The binder covered a surface of a Cyanophyceae type II toxin-antitoxin system PemK/MazF family toxin where the C-terminal helix lies beside several strands and loops. Leucine, isoleucine and valine make up much of this surface, alongside polar and charged residues.

Target sequence: MKGKIVLIQFPFDDLSSSKVRPAYCLTNQIGGYQHIIFALITSRIPENPLHTDIILRPENPDFMISGLRQSSAIRLDHLVTLRSSLIQRELGSLSLKTQTLIVDILSDILRS

Starting design, a helical minibinder of 71 residues: SERENRRLLRIAGRVLEAFLNGRISTRELRKIIERVEAATEKIQEDDEVAQGLELAAAALQLVLDRAEEQQ

All structures and changes in binding were computed, and none was measured in the laboratory. Each candidate was made from the running best and compared with it. Substitutions always refer to the binder.

## Candidate 1

L9I, E17D and E54Q were combined. Originally, binder L9 rested against target L110, E17 formed a salt bridge with target R111, and E54 contacted target I30 and hydrogen-bonded to H35. The variant was predicted to be a better binder than the starting design and became the running best.

The pose shifted, and Q54 in helix 3 hydrogen-bonded to the backbone of target L79 and T81 and to the T81 side chain. In helix 1, I9 touched target I109 and L110, while D17 kept the salt bridge. Glutamine's amide both donates and accepts hydrogen bonds, which may suit an exposed strand, although no substitution was tested alone.

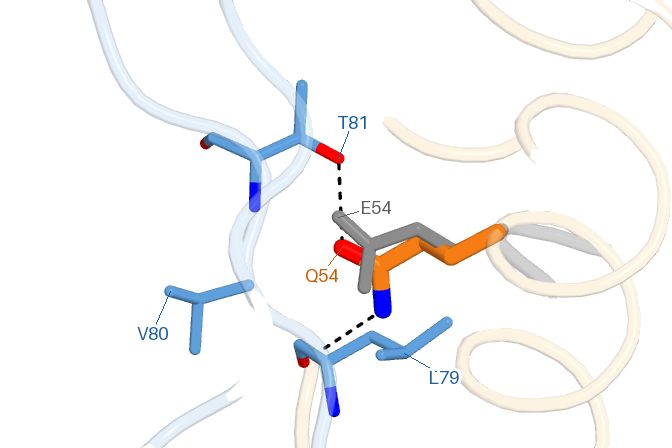
E54Q with the old binder laid onto the new pose, showing the old side chain in gray, the new in orange and target L79, V80 and T81 in blue. Only one of the repeated predictions is pictured each time, with dashes for its possible hydrogen bonds; the text goes by what most predictions agree on, which may be fewer bonds.

## Candidate 2

Q54F, A58I and Q61D altered helix 3, where Q54 bonded to the target strand, A58 met target L26 and I37, and Q61 met target T27 and I30. Compared with the running best, this binder showed a large loss of predicted affinity. It could not be placed reliably. Lost hydrogen bonds and crowding at position 58 were both plausible causes.

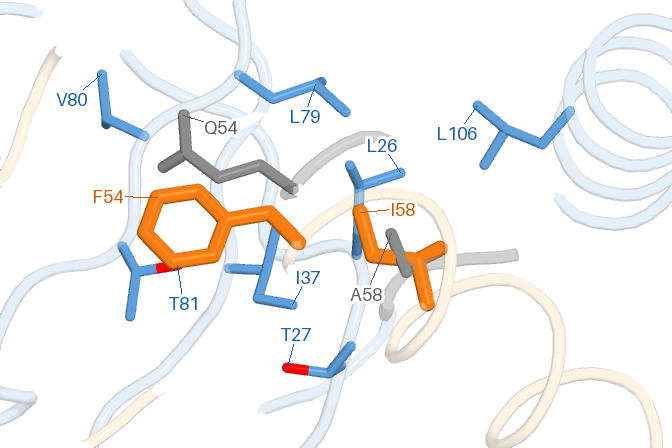
Q54F and A58I near target L26, I37, L79 and T81.

## Candidate 3

L55I was examined at a helix 3 leucine that lay against target L106, I109 and L110. Predicted binding was essentially unaffected, and the substitution was not kept. I55 contacted target L79 and I109, apparently trading one set of hydrophobic contacts for a comparable one.

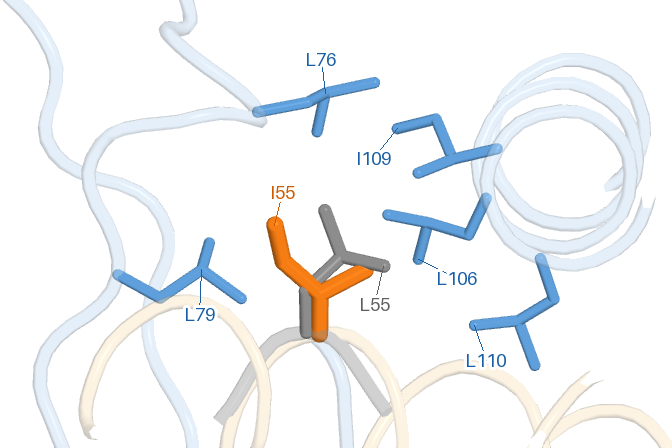
L55I among target L79, L106, I109 and L110.

## Candidate 4

Q54Y, A57V and A58T replaced the strand-binding glutamine, an alanine grazing target I37 and the alanine against target L26 and I37. Predicted binding moved downward.

Y54 lay along target L79 to T81 without hydrogen bonds, V57 met target I37, and T58 kept only target L26. Binder E37 and Q61 lost contact with target I30. The missing hydrogen bonds or the added bulk may have been responsible.

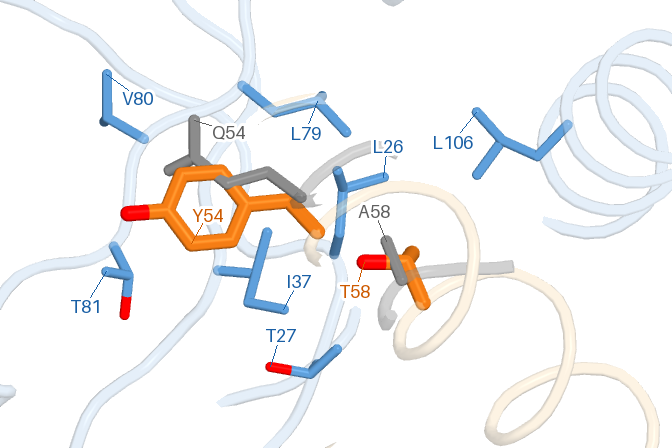
Q54Y and A58T near target L26, I37, L79 and T81.

## Candidate 5

L62Q replaced a helix 3 leucine touching target K2 and V103. The variant was predicted to be a far worse binder than the running best. No dependable pose emerged, suggesting that a polar amide could not replace leucine against valine and the aliphatic part of lysine.

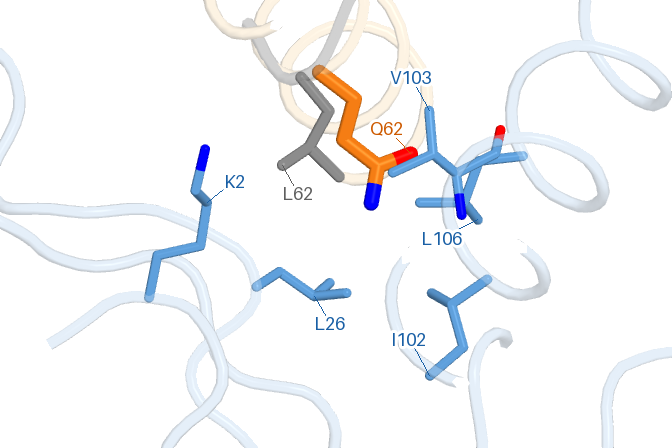
L62Q, overlaid on the earlier pose, near target K2, L26 and V103.

## Candidate 6

I9W, A12W and R66I were made together. Binder I9 and A12 both touched target L110, while R66 contacted target V103 and formed a salt bridge with D104. Relative to the running best, modelled affinity fell sharply, and the binder's position was uncertain. The tryptophans may have crowded the target helix, and isoleucine could not supply the charge pair.

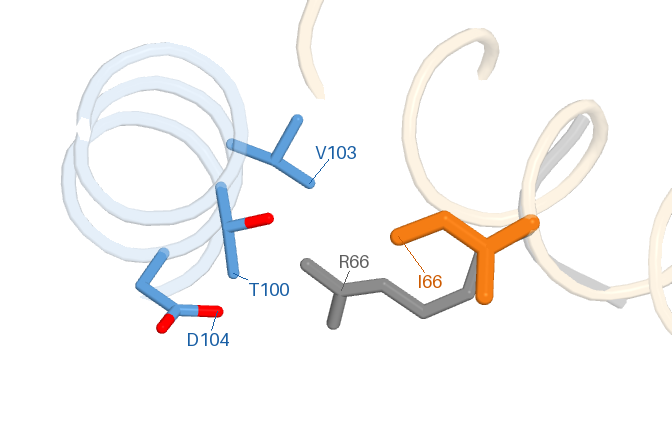
R66I, overlaid on the earlier pose, near target T100, V103 and D104.

## Candidate 7

D17A was examined at the helix 1 aspartate paired with target R111. Predicted binding was greatly diminished, with no well-defined complex. Since alanine removes the carboxylate, this salt bridge probably helped to anchor helix 1.

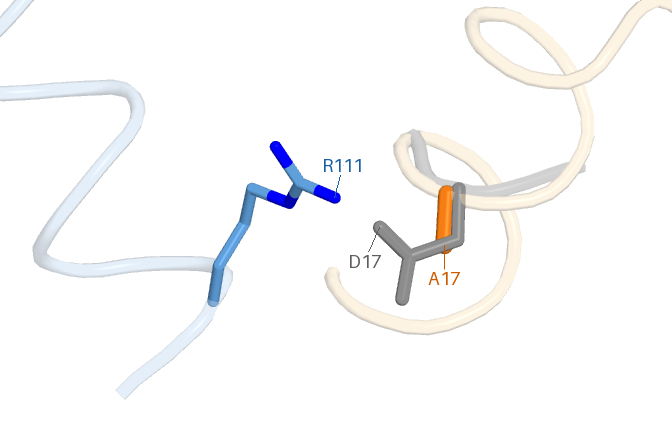
D17A, overlaid on the earlier pose, beside target R111.

## Candidate 8

E37F, L62K and R66L changed a helix 2 contact with target I30 and the helix 3 contacts with target K2, V103 and D104. Computed binding dropped steeply, and no reliable contacts could be assigned. Lysine near target K2 and the loss of the D104 salt bridge were both plausible penalties, but the effects were not separated.

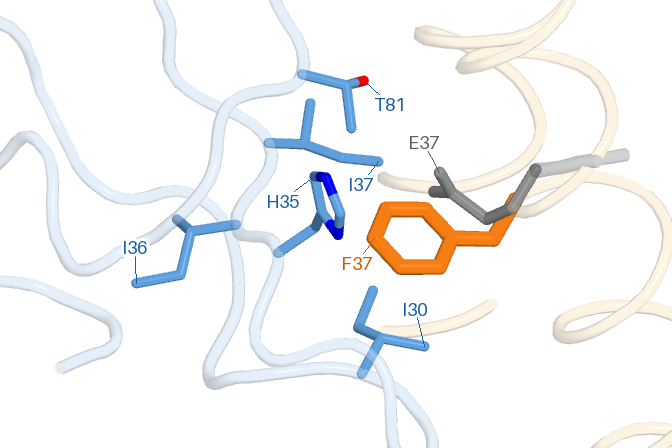
E37F near target I30, H35 and I37.

## Candidate 9

A58V enlarged the alanine facing target L26 and I37. The variant was a worse predicted binder than the running best.

V58 kept both partners, but contacts elsewhere rearranged. Binder E37 left target I30 and Q51 packed less against target L79, while L20 reached target R111. The branched side chain may have nudged helix 3 out of a close fit.

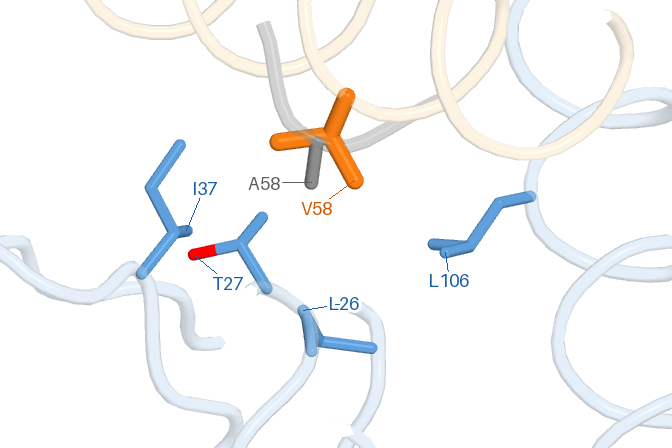
A58V facing target L26, T27, I37 and L106.

## Candidate 10

A12W alone replaced the helix 1 alanine against target L110. This binder showed a large loss of predicted affinity against the running best and had no trustworthy placement. There was probably too little room for an indole ring, which could also have sufficed to explain candidate 6.

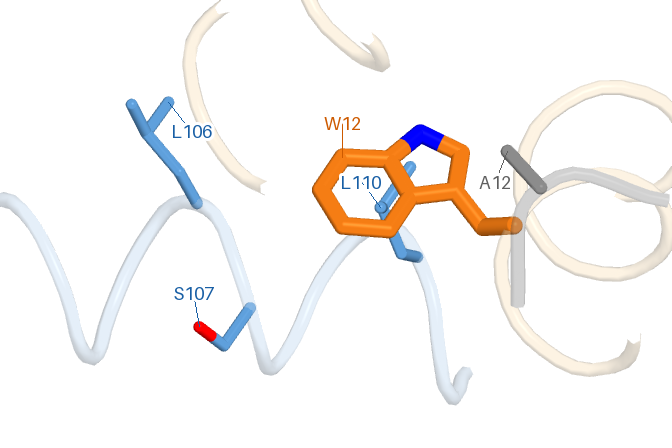
A12W, overlaid on the earlier pose, near target L106, S107 and L110.

## Candidate 11

I9F, L55P and L60P were examined together. All three original residues touched target L110, and I9 and L55 also met target I109. Modelled binding was severely weakened, leaving the pose unresolved. Proline lacks the backbone hydrogen that a helix uses for bonding, so helix 3 was probably disrupted, while the role of I9F remained unknown.

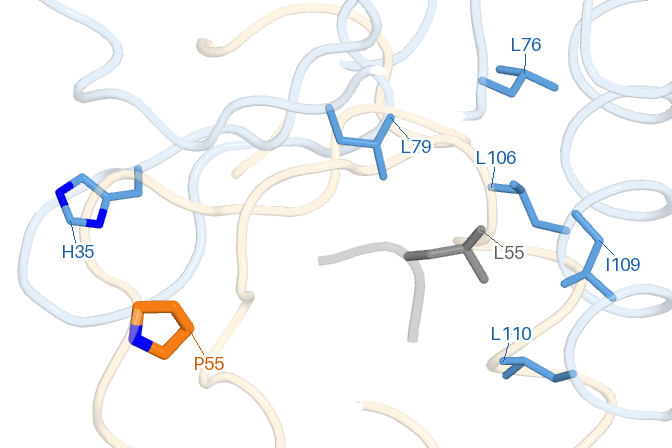
L55P, overlaid on the earlier pose, near target L106, I109 and L110.

## Candidate 12

Q51N, A58M and V63N lay along helix 3. Q51 had hydrogen-bonded to the target L79 backbone, A58 had faced target L26 and I37, and V63 had brushed target S107. The predicted direction of binding was downward.

M58 additionally reached target T27 and L106, and N63 hydrogen-bonded to target S107. However, the shorter N51 made no lasting contact, and binder Q54 also lost its bond to target L79. The new contacts apparently did not compensate for a looser hold on the strand.

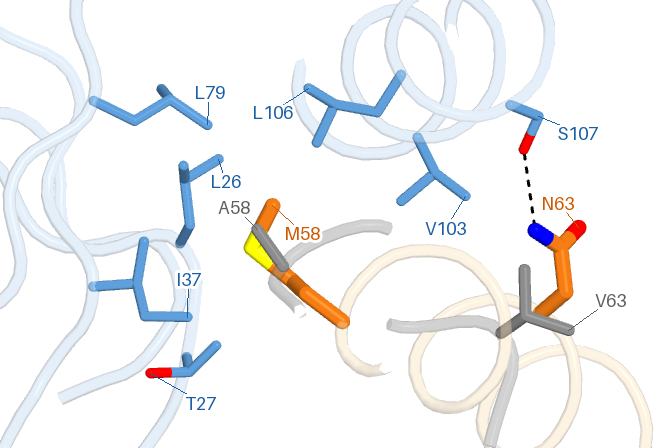
A58M and V63N near target L26, I37, L106 and S107.

## Candidate 13

I11E changed a helix 1 residue with no persistent target contact. The variant was predicted to be a better binder and became the running best.

E11 made no lasting contact either. Elsewhere, binder D17 and L20 gained packing against target R111, as did A56 against target L110, while I9 and A59 left L110 and Q61 left target T27. Glutamate may suit an exposed position better than isoleucine, but direct contacts did not explain the result.

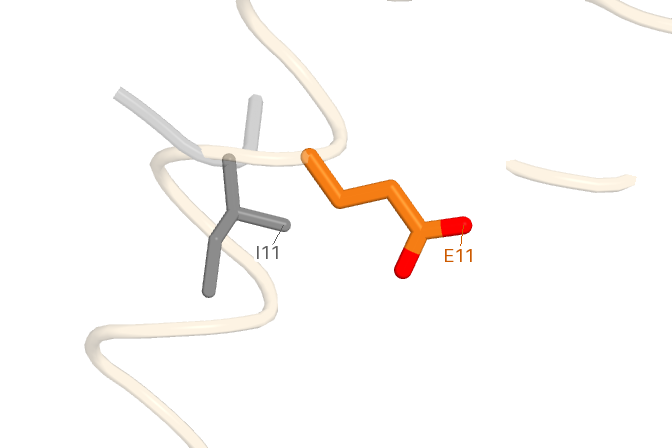
I11E, with no target residue close enough to be drawn.

## Candidate 14

L16V shortened a helix 1 leucine lying across target S107, L110 and R111. Compared with the running best, predicted affinity was about unchanged, and leucine was retained. V16 lost target S107 but kept L110 and R111, which appeared to be sufficient.

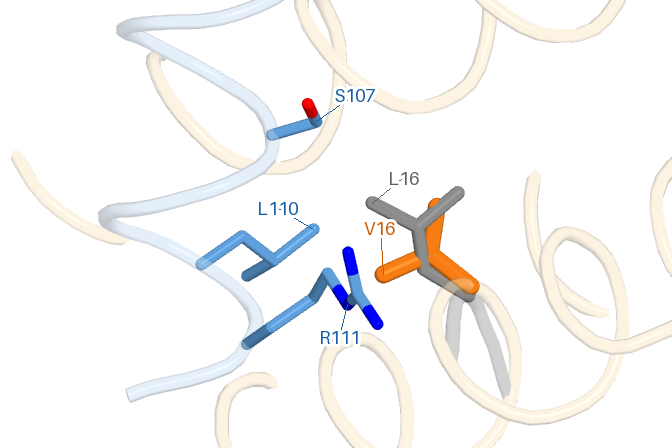
L16V beside target S107, L110 and R111.

## Candidate 15

G13S was examined at a helix 1 glycine in marginal contact with target L110 and R111. Computed binding was little affected, and the substitution was not carried forward. S13 touched target L110 and hydrogen-bonded to its backbone, a gain perhaps offset by binder D17 packing less against target R111.

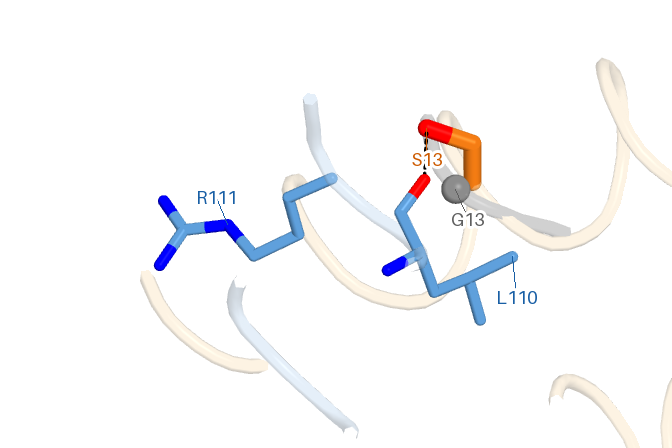
G13S beside target L110 and R111.

## Candidate 16

D17Q, Q51T and Q54W replaced the partner of target R111 and both glutamines bonded to the target strand. Predicted binding moved sharply downward.

Q17 made a hydrogen bond to target R111 in place of the salt bridge, and T51 only skimmed target D77 and L79. W54 covered the strand and bonded to target T81, but neither position 51 nor 54 still bonded to its backbone. These polar losses together probably outweighed the aromatic packing.

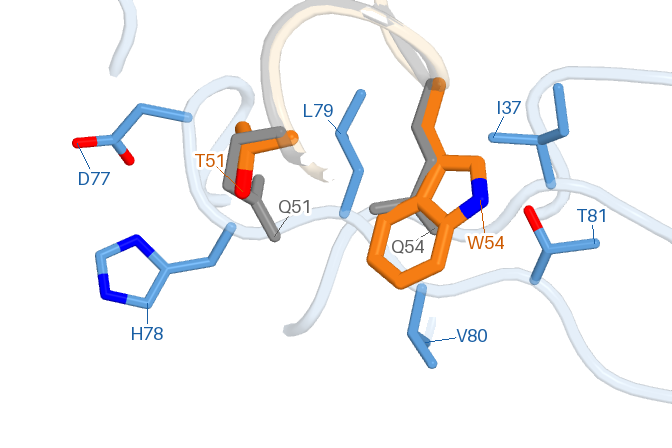
Q54W and Q51T near target D77, L79, V80 and T81.

## Candidate 17

L16V, A56V and Q61E were combined. Binder L16 and A56 both touched target L110, and Q61 touched target I30. The variant was predicted to bind far worse than the running best, with no credible pose. Because L16V alone had been tolerated, crowding by V56 or the new charge on E61 was the likelier cause.

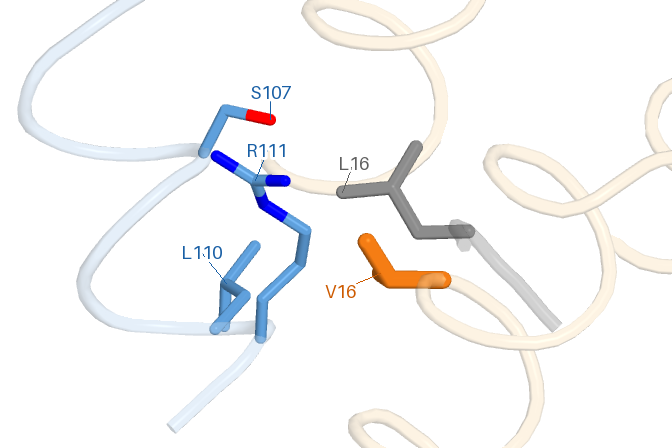
L16V near target S107, L110 and R111.

## Candidate 18

L55F, A58S and R66F altered helix 3. L55 had met target L106, I109 and L110, A58 had met target L26 and I37, and R66 had paired with target D104. Expected affinity fell far below that of the running best, and the interface was poorly defined. An oversized ring, a hydroxyl among hydrophobic residues and a missing salt bridge could each have contributed.

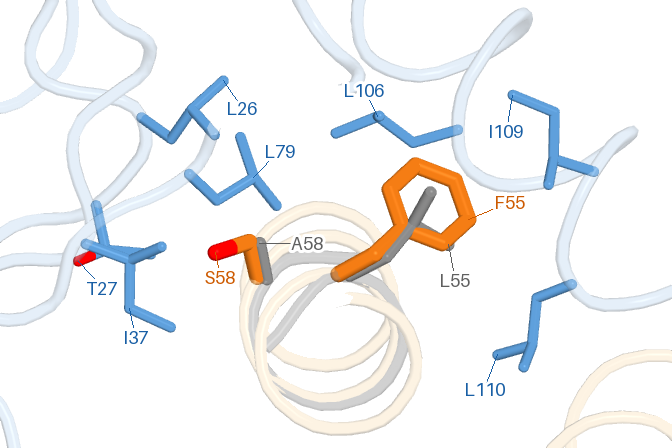
L55F and A58S, overlaid on the earlier pose, near target L26, I37, L106 and I109.

## Candidate 19

L55F, L60R and E69D were examined at two leucines touching target L110 and a glutamate that formed a salt bridge with target K2. Predicted binding was strongly reduced, and the binder had no reliable orientation. Bulk or charge near target L110, or the shorter reach of aspartate, may have been responsible. L55F was shared with candidate 18 but never isolated.

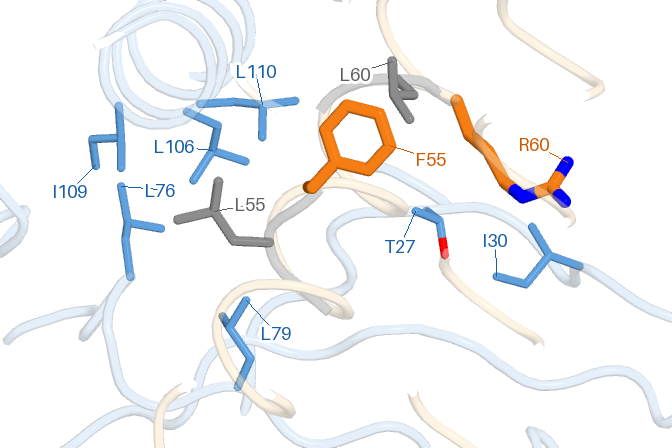
L55F and L60R, overlaid on the earlier pose, near target L106, I109 and L110.

## Overall best design

Candidate 13, carrying L9I, I11E, E17D and E54Q, ranked best. It was predicted to bind far better than the starting design, and its interface was modelled with confidence.

Final sequence: SERENRRLIREAGRVLDAFLNGRISTRELRKIIERVEAATEKIQEDDEVAQGLQLAAAALQLVLDRAEEQQ

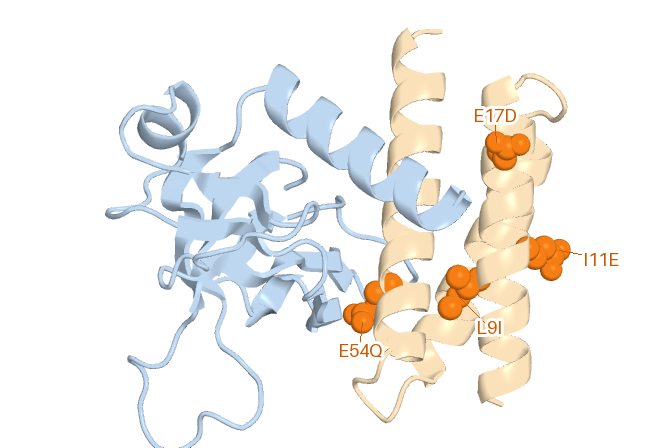
The final complex, with the target in pale blue, the binder in pale orange and side chains that differ from the start as orange spheres.

## What the predictions favored

The predictions favored an aliphatic center, with binder L16, L55 and L60 around target L110, and binder L62 against target L26 and V103. Valine at 16 and isoleucine at 55 were tolerated, whereas positions 12 and 58 did best as alanine. Glutamines at 51 and 54 supplied hydrogen bonds to the backbone of target L79 and T81. Complementary charges completed the interface, pairing binder D17 with target R111, binder R66 with target D104, and binder D65 and E69 with target K2. Glutamate was preferred to isoleucine at position 11, away from the contacts.

Single substitutions argued against removing the acid at 17, making 62 polar, or placing tryptophan at 12 or valine at 58. Less directly, combined substitutions disfavored aromatic residues at 54 and 55, shorter side chains at 51, acids at 61, hydrophobic replacements for R66 and prolines in helix 3.